Antibody variants against the thiosulfate sulfurtransferase GlpE

The target was the bacterial thiosulfate sulfurtransferase GlpE: MNNFKRISTTDANELILRQTNLIDIRDQNSFNTRHIDNAINLNDENIESFIKEADKKIPTIVYCYHGHSSQNAAQYLSSMGFTEVYSVDGGFEDWKKSVI

The starting antibody Fv, numbered sequentially along each chain, was: VH: DVQLQESGPSLVKPSQTLSLTCSVTGDSVTSQYWSWIRKFPGNRLEYMGYVSSSGSTFYNPSLKSRISITRDTSKNQYYLDLNSVTTEDTATYYCANSDFSYWGQGTLVTVSA VL: DIVLTQSPATLSVTPGNSVSLSCRASQSFILLLHWYQQKSHESPRLLIKFANMLESGIPSRFSGSGSGTDFTLSINSVETEDFGMYFCQQEQIDSVTFGGGTKLEIK

Predicted complex (target, then binder):
């Protein structure tokens, strides 16, 4: 059972133009310094409500620092019922290089 | 079934470069992230870094610029180079896939004069 | 760096009894925490992903719990094949780190 897909930062930037769950799993300080617009930073205060309340049928896009741990986080969200889940290759560090 | 196997020298002199190969079968070296981990005497594990599906790398900051992880897609292998080794680099070295569900058998590398 | 502190360092148990192994993170919310078993002369074996999701093929006597900074691996009715080292591992904060391990040994 493979419940997530990897995407490039270029493809992620196209996909987020739709209604999506955009998920940043980096630490709070990194998120507060800079993040992709409209991203939700998962943390201990919001994880339960996000899992319970999010629209699991729209695309969910997960990113981390470099695109490694976001794959495992994407797998986790898929196991929690999210039906279309992506991990961003290269993470926020590559996204920075490709900014609009 | 994915299988990983480490190979390389078991003895390296201080100040030399430690070079190891991980041979991957049952999957492509381009299909996921591939990691190196080492276990010191006393059972402490240290994550060393990875090479990604695109060929990008990440290195543990504690290893700074001493480490290089590369790959050869035609041989379906990836490599560890650790420069300027000391006796404190004596460890069992493992290769592993991205979620650590598959590990090589490990290879003990001793650094001594 | 996140420090993962495992306790106790060594746990002696009679087969058939149950045990709990602790892993505490030094800071931050940890979502991506995993548990491994390593027997003598073997490679680490993934037991549990995401604190509580048992890997395929791992006996149901193993379970994981915890969140945030405090995590527990439990083994109900320890069997002789369970003796060895147990490690926790996180991969969320910028690099992968492992705990120092707990040695489970026969009493």
């Amino acid at each position: 059972m493979n419940n997530f897909k990897r995407i490039s930062t270029t493809d992620a930037n196209e996909l987020i133009l739709r209604q999506t769950n955009l998920i940043d799993i980096r630490d709070q300080n990194s998120f507060n310094t800079r993040h992709i617009d409209n991203a939700i930073n998962l943390n201990d205060e919001n994880i339960e409500s996000f899992i319970k309340e999010a629209d699991k049928k729209i695309p969910t896009i997960v990113y981390c620092y470099h695109g490694h741990s976001s794959q495992n986080a994407a797998q986790y969200l898929s196991s929690m019922g999210f039906t279309e889940v992506y991990s961003v290759d290269g993470g926020f560090e590559d996204w920075k290089k490709s900014v609009i | 079934d994915v299988q990983l196997q480490e190979s390389g020298p078991s003895l390296v002199k201080p100040s030399q470069t430690l070079s190891l190969t991980c041979s991957v079968t049952g999957d492509s070296v381009t299909s996921q992230y591939w990691s190196w981990i080492r276990k010191f005497p006393g059972n402490r594990l240290e994550y060393m870094g990875y090479v990604s599906s695109s060929g990008s790398t990440f290195y543990n900051p504690s290893l700074k610029s001493r480490i290089s992880i590369t790959r050869d897609t035609s041989k379906n292998q990836y490599y560890l180079d650790l420069n300027s080794v000391t006796t404190e680099d004596t460890a069992t070295y493992y290769c592993a896939n991205s979620d650590f569900s598959y590990w090589g058998q490990g290879t003990l590398v001793t650094v001594s004069a | 760096d996140i420090v993962l502190t495992q306790s106790p360092a060594t746990l002696s148990v009679t087969p058939g009894n149950s045990v709990s192994l602790s892993c505490r993170a030094s800071q931050s919310f940890i979502l991506l925490l995993h548990w491994y078993q390593q027997k003598s002369h073997e490679s680490p074996r993934l037991l549990i992903k995401f604190a509580n999701m048992l890997e395929s093929g791992i006996p149901s006597r193993f379970s994981g719990s915890g969140s945030g900074t405090d995590f527990t691996l439990s083994i109900n009715s320890v069997e002789t094949e369970d003796f060895g080292m147990y490690f926790c591992q996180q991969e969320q904060i910028d690099s992968v780190t492992f705990g120092g391990g707990t040695k489970l040994e026969i009493k």

Nothing was measured experimentally, and all structures and binding outcomes were computational predictions.

The first candidate, combining heavy T30Q, S31E and F58T with light L32Q, was predicted to engage the target far less strongly than the starting design, which remained the template. Heavy T30 and S31 in CDR-H1 had only grazed target R6, whereas heavy F58 in CDR-H2 had rested on target H66, and light L32 in CDR-L1 on target S69, N72 and A73. No reliable pose emerged, but making these two packing residues polar was a plausible cause.

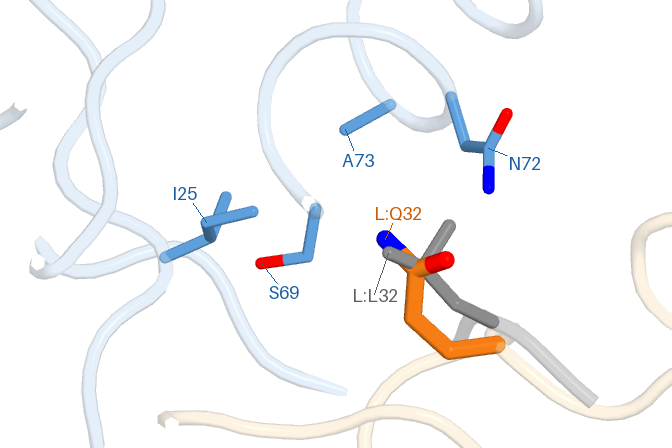
Light L32Q, with the old side chain in gray, the new one in orange, and target I25, S69, N72 and A73 in blue. In every panel, a dashed line is a polar contact in that particular model; the description keeps to bonds found in a majority of the models.

Following light F29V, L32Q, F50L and E91Y, the antibody was expected to bind far less tightly. In the template, light F29 in CDR-L1 lay against target N43, D44 and I47, light F50 in CDR-L2 covered target N72 and Y76, and light E91 in CDR-L3 hydrogen-bonded to target N72. Counting light L32, the candidate altered much of the setting of that asparagine, perhaps explaining why it could not be placed confidently.

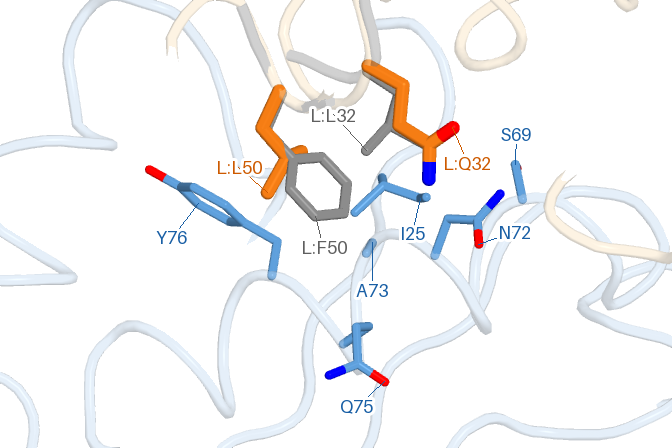
Light F50L and L32Q superimposed on the template pose, near target S69, N72, A73 and Y76.

For the candidate with heavy T30Y and S98D and light F29L and F50W, the predicted affinity declined. Heavy Y30 reached target N3, and heavy D98 in CDR-H3 exchanged a backbone hydrogen bond to target H68 for a salt bridge with target R6. Light W50 hydrogen-bonded to the backbone of target N72 and lay against target Q75 and Y76. Light L29, however, kept only a marginal contact with target D44, so the losses may have outweighed the new interactions.

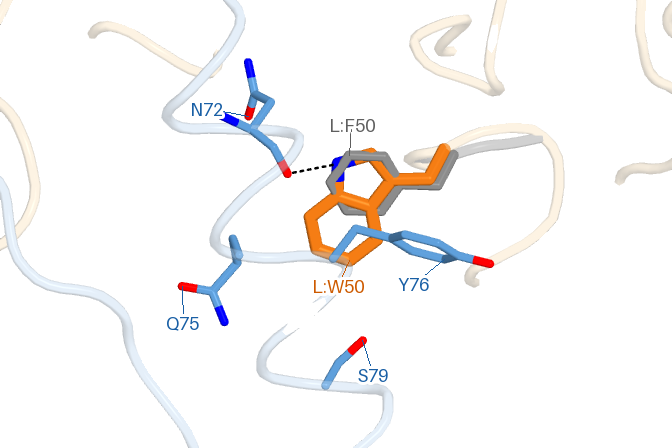
Light F50W beside target N72, Q75, Y76 and S79.

Heavy S35A with light F29Y, L32R and F50Y looked like a large step backward in the predictions. Heavy S35 in CDR-H1 had scarcely reached target H68, while the three light residues had all supplied packing. A long, charged arginine may have fitted poorly where light L32 met target N72 and A73, although no dependable structure was available to confirm this.

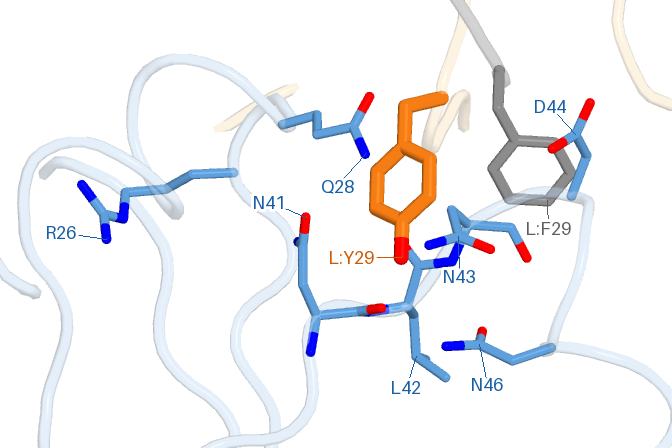
Light F29Y superimposed on the template pose, near target L42, N43 and D44.

Heavy T30S, S31R and Y33W were evaluated with light F29Y, and the computed binding was far weaker than the template's. Heavy Y33 in CDR-H1 had hydrogen-bonded to the backbone of target H66 and G67 while contacting target G67, H68 and Q71. Tryptophan lacks its hydroxyl, and heavy R31 might have been repelled by target R6, but the new arrangement was uncertain.

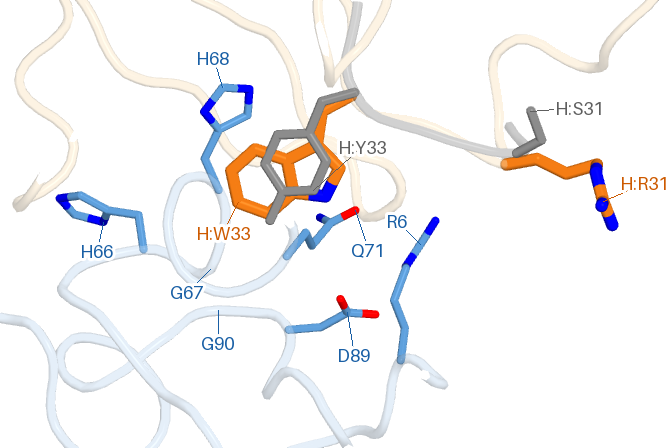
Heavy Y33W and S31R beside target R6, H66, G67 and H68.

The predicted outcome of heavy S31N, Q32G and S98A with light F50Y was a greatly destabilized complex. Heavy S31 and Q32 had been peripheral to target R6, and heavy S98 had bonded to target H68 through its backbone, which alanine retains. Light Y50 likewise preserved an aromatic ring. With no trustworthy new pose, the contacts did not explain so large a loss.

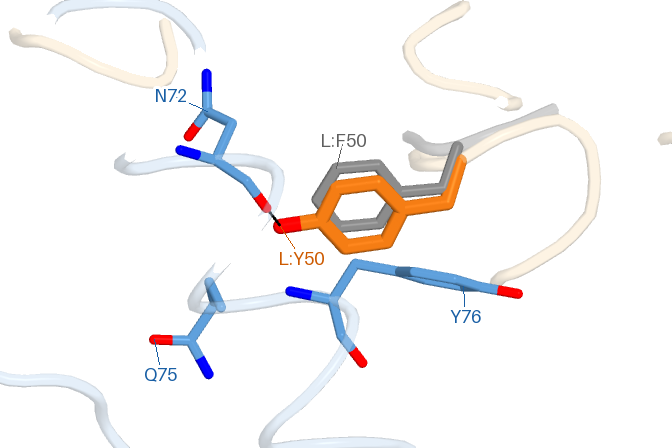
Light F50Y beside target N72, Q75 and Y76.

The candidate bearing heavy Y33T and D99L and light F29Y and M53R engaged the target far less strongly in the model. Heavy D99 in CDR-H3 had only brushed target N72, while light M53 in CDR-L2 had leaned on target Y76 and S79. The complex was poorly defined, but threonine was probably too short to reproduce the contacts of heavy Y33 around target G67 and H68.

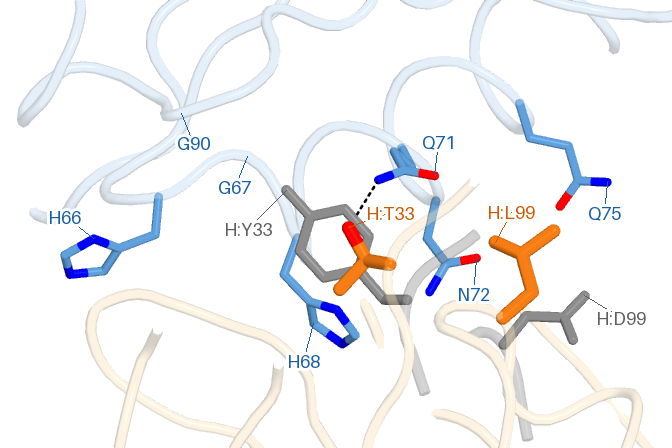
Heavy Y33T and D99L beside target G67, H68, Q71 and N72.

After heavy S31R and Y33W and light F29Y and Q92K, binding was expected to be far looser. Light Q92 in CDR-L3 had hydrogen-bonded to the backbone of target I25, so the mutations put backbone recognition at risk in both antibody chains. They also returned a positive charge to the vicinity of target R6. No credible pose distinguished these possibilities.

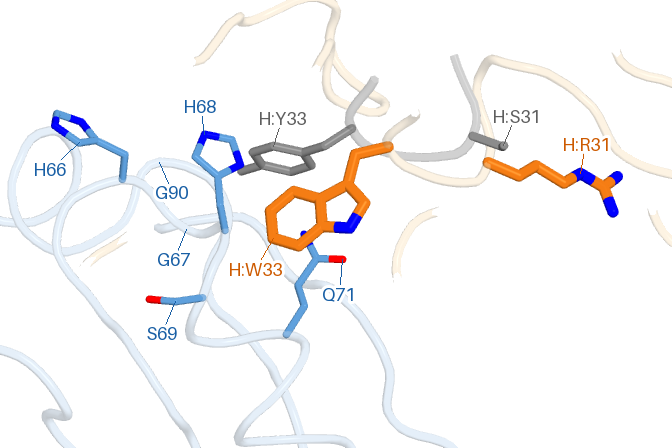
Heavy Y33W and S31R beside target H66, G67, H68 and S69.

For heavy Y33W with light F29Y, E91A and Q92K, the computed affinity fell steeply. Heavy S31 was intact here, so an arginine at that position was not required for a loss. Light A91 could not supply the glutamate's side-chain hydrogen bond to target N72, which may have contributed, though the binding geometry was unresolved.

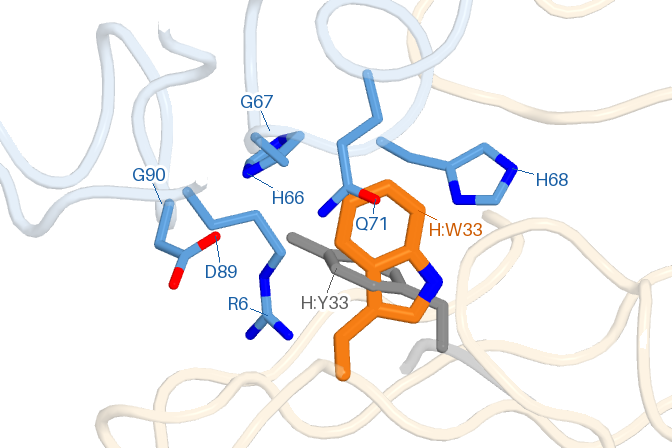
Heavy Y33W beside target R6, H66, G67, H68 and Q71.

Heavy T30S, Y33W and F58N with light Q92K appeared to be a major setback for predicted binding. The template's hydrogen bonds from heavy Y33 and light Q92 were again at stake, and heavy N58 lacked the ring that had met target H66. Their combined loss could have mattered, but the antibody was not positioned reliably enough to tell.

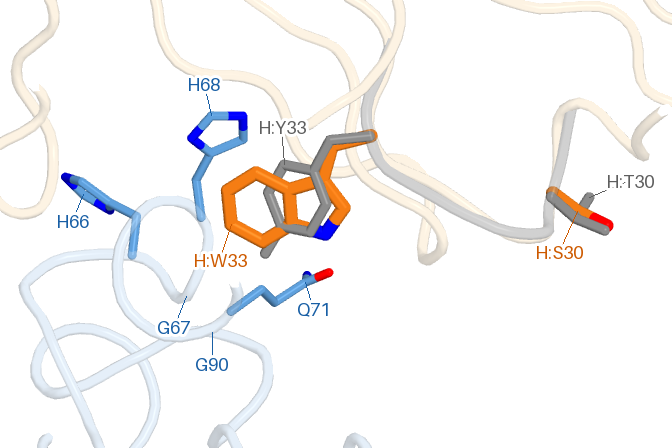
Heavy Y33W and T30S superimposed on the template pose, near target H66, G67 and H68.

When light F29Y, M53K, E91N and D94M were evaluated, the antibody was predicted to bind far more weakly. Light D94 in CDR-L3 had made only glancing contact with target Y65 and H66. The shorter light N91 may have failed to reach target N72, and light K53 may have suited target Y76 less well than methionine. Neither idea could be checked against a convincing structure.

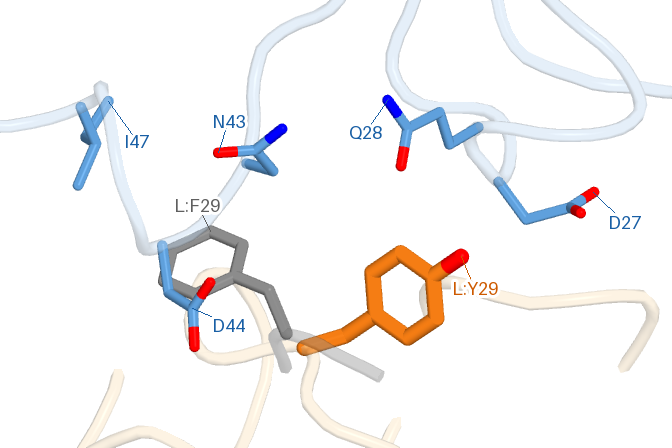
Light F29Y beside target N43, D44 and I47.

Heavy S35G with light F29I, F50W and D94W severely destabilized the modelled complex, and the starting design was still the template. The mutations removed the ring against target N43, D44 and I47 and introduced bulky indoles near target Y76 and H66. Lost packing and crowding were both possible, as no clear pose was found.

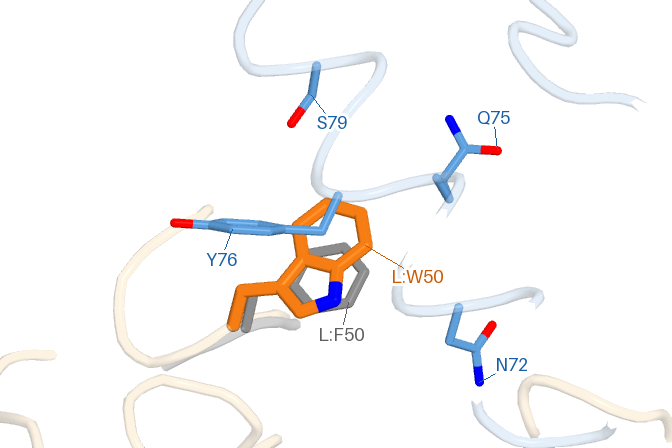
Light F50W superimposed on the template pose, near target N72, Q75 and Y76.

The candidate with heavy S56R and S98L and light M53Q and I93D was predicted to engage the target more strongly, and it became the template. Heavy S56 in CDR-H2 had lacked a steady partner, whereas arginine formed a salt bridge with target D94, despite lying near target K97. Heavy L98 replaced a backbone hydrogen bond with packing against target H68 and Q71, and light Q53 traded packing for a hydrogen bond to target S79. Where isoleucine had hardly touched the target, light D93 in CDR-L3 contacted target R26 and Y65 and bonded to the backbone of target D27, albeit close to that residue's negative charge. Together these gains apparently outweighed the repulsions, and all four mutations were carried forward.

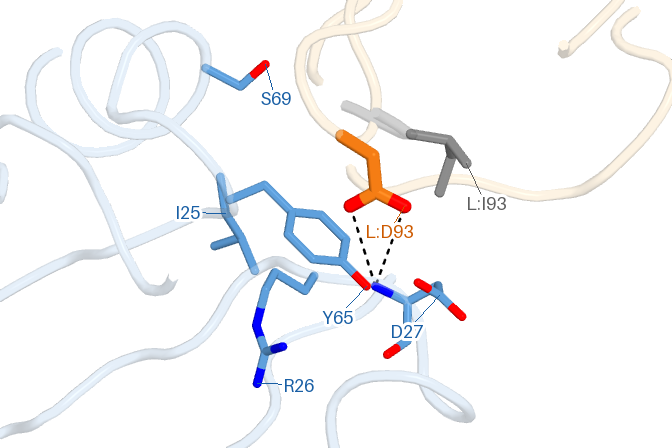
Light I93D beside target R26, D27 and Y65.

Following light S28K, F29I, D93S and D94M, the antibody was expected to bind far less tightly than the new template. In that template, light S28 in CDR-L1 hydrogen-bonded to target D44, light F29 had become marginal, and light D94 hydrogen-bonded to the backbone of target H66, H68 and S69. The candidate had no dependable pose, but methionine could not accept hydrogen bonds as a carboxylate does, making disruption of this network a reasonable explanation.

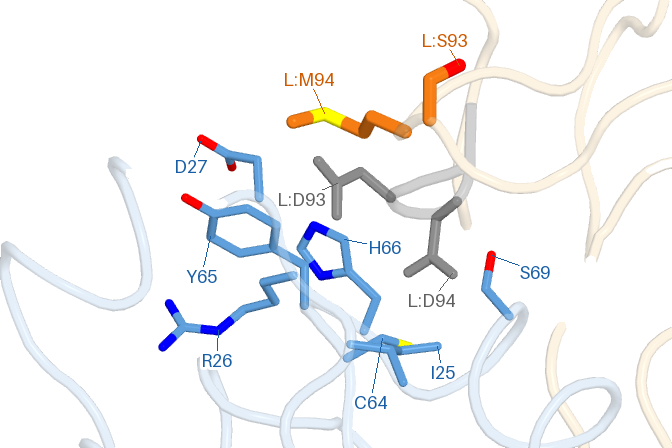
Light D94M and D93S superimposed on the template pose, near target D27, Y65, H66 and S69.

For heavy Y33G, Y50N and L98I with light F50V, the modelled affinity dropped sharply. Heavy Y33, L98 and the CDR-H2 residue Y50 had all pressed against target H68, while light F50 had covered target N72, Q75 and Y76. Removing three aromatic rings probably stripped much of the complementary surface, although the resulting arrangement could not be established.

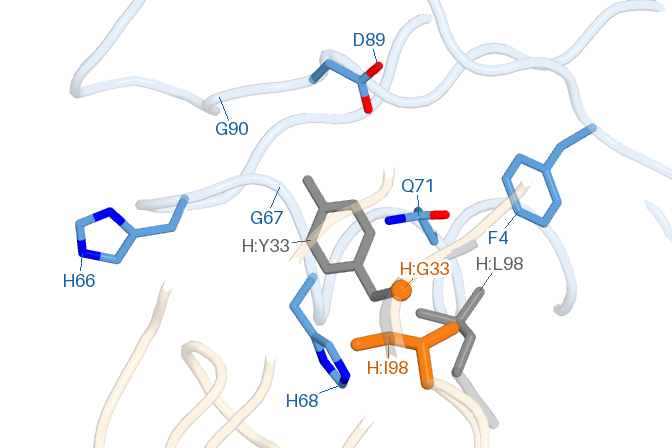
Heavy Y33G and L98I superimposed on the template pose, near target G67, H68 and Q71.

Heavy Y33F, S53V and R56Y with light L31Y looked roughly neutral for predicted binding, and the template was kept. Heavy F33 still lay against target G67 and H68, and heavy V53 in CDR-H2, like the serine, only skimmed target R6. Heavy Y56 gave up the salt bridge for packing and a hydrogen bond with target H66. Light Y31 in CDR-L1 retained target Y76, reached target I47 and bonded to target E48, while light D93 lost target R26. Gains and losses seemed to cancel.

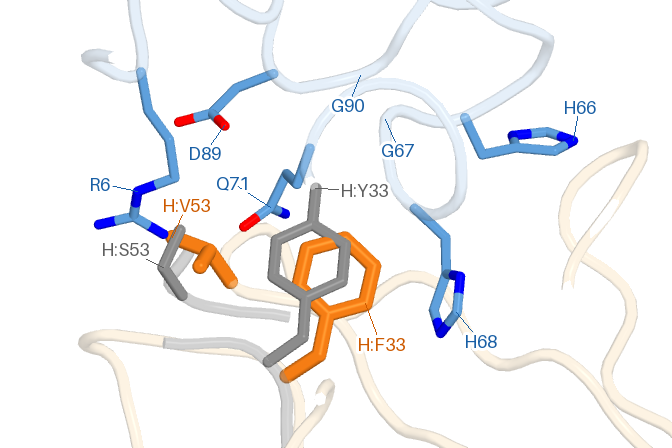
Heavy Y33F and S53V beside target R6, G67, H68 and D89.

Heavy Y33W was evaluated with light F29Y, I30L and Q92K, and this candidate was predicted to bind more strongly than the template, which it replaced. Light Y29 hydrogen-bonded to the backbone of target I25. Its CDR-L1 neighbour L30 added target I25 to the isoleucine's packing on target L42, N43 and I47, and both light residues bonded through their backbones to target D44. Heavy W33 kept target G67 and H68 but lost Q71, and light K92 gave up the bond to target I25. Light D93 left target R26 and the like charge of target D27 and gained backbone bonds to target H68 and S69, while light E91 lost one to target S69.

Three of these mutations had twice appeared together in candidates with far weaker predicted binding. The difference could have come from light L30, the revised template, or the absence of heavy S31R and light E91A.

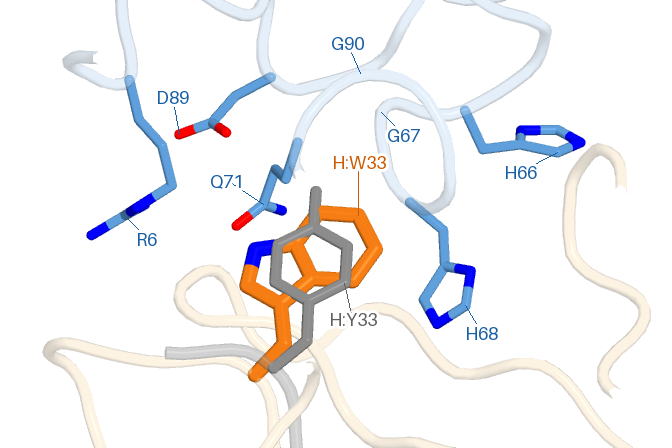
Heavy Y33W beside target H66, G67, H68 and Q71.

This candidate was the best overall, with far better predicted binding than the starting design and a moderately confident interface. It carried heavy Y33W, S56R and S98L and light F29Y, I30L, M53Q, Q92K and I93D.

Its sequence was: VH: DVQLQESGPSLVKPSQTLSLTCSVTGDSVTSQWWSWIRKFPGNRLEYMGYVSSSGRTFYNPSLKSRISITRDTSKNQYYLDLNSVTTEDTATYYCANLDFSYWGQGTLVTVSA VL: DIVLTQSPATLSVTPGNSVSLSCRASQSYLLLLHWYQQKSHESPRLLIKFANQLESGIPSRFSGSGSGTDFTLSINSVETEDFGMYFCQQEKDDSVTFGGGTKLEIK

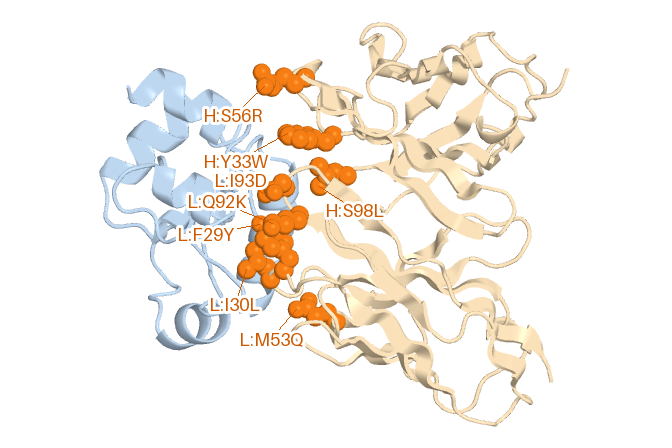
The whole final complex, with the target in pale blue, the antibody in pale orange and the side chains that differ from the start as orange spheres.

Because mutations were always combined, preferences at single positions remained inferences. The predictions favored aromatic residues at heavy 33 and 50 and leucine at heavy 98 around target H68, with aspartates at light 93 and 94 beside target Y65 to S69. They favored covering the target helix from N72 to S79 with leucines at light 31 and 32 and phenylalanine at light 50, supported by hydrogen bonds from light E91 and Q53. Near target I25 and D44, they favored hydrogen-bonding serine and tyrosine at light 28 and 29 and a hydrophobic leucine at light 30. Arginine at heavy 56 complemented target D94, although tyrosines there and at light 31 were tolerated in one combination. The predictions disfavored combinations that shrank heavy 33, charged heavy 31, made light 32 or heavy 58 polar, or replaced light F50, E91 or D94.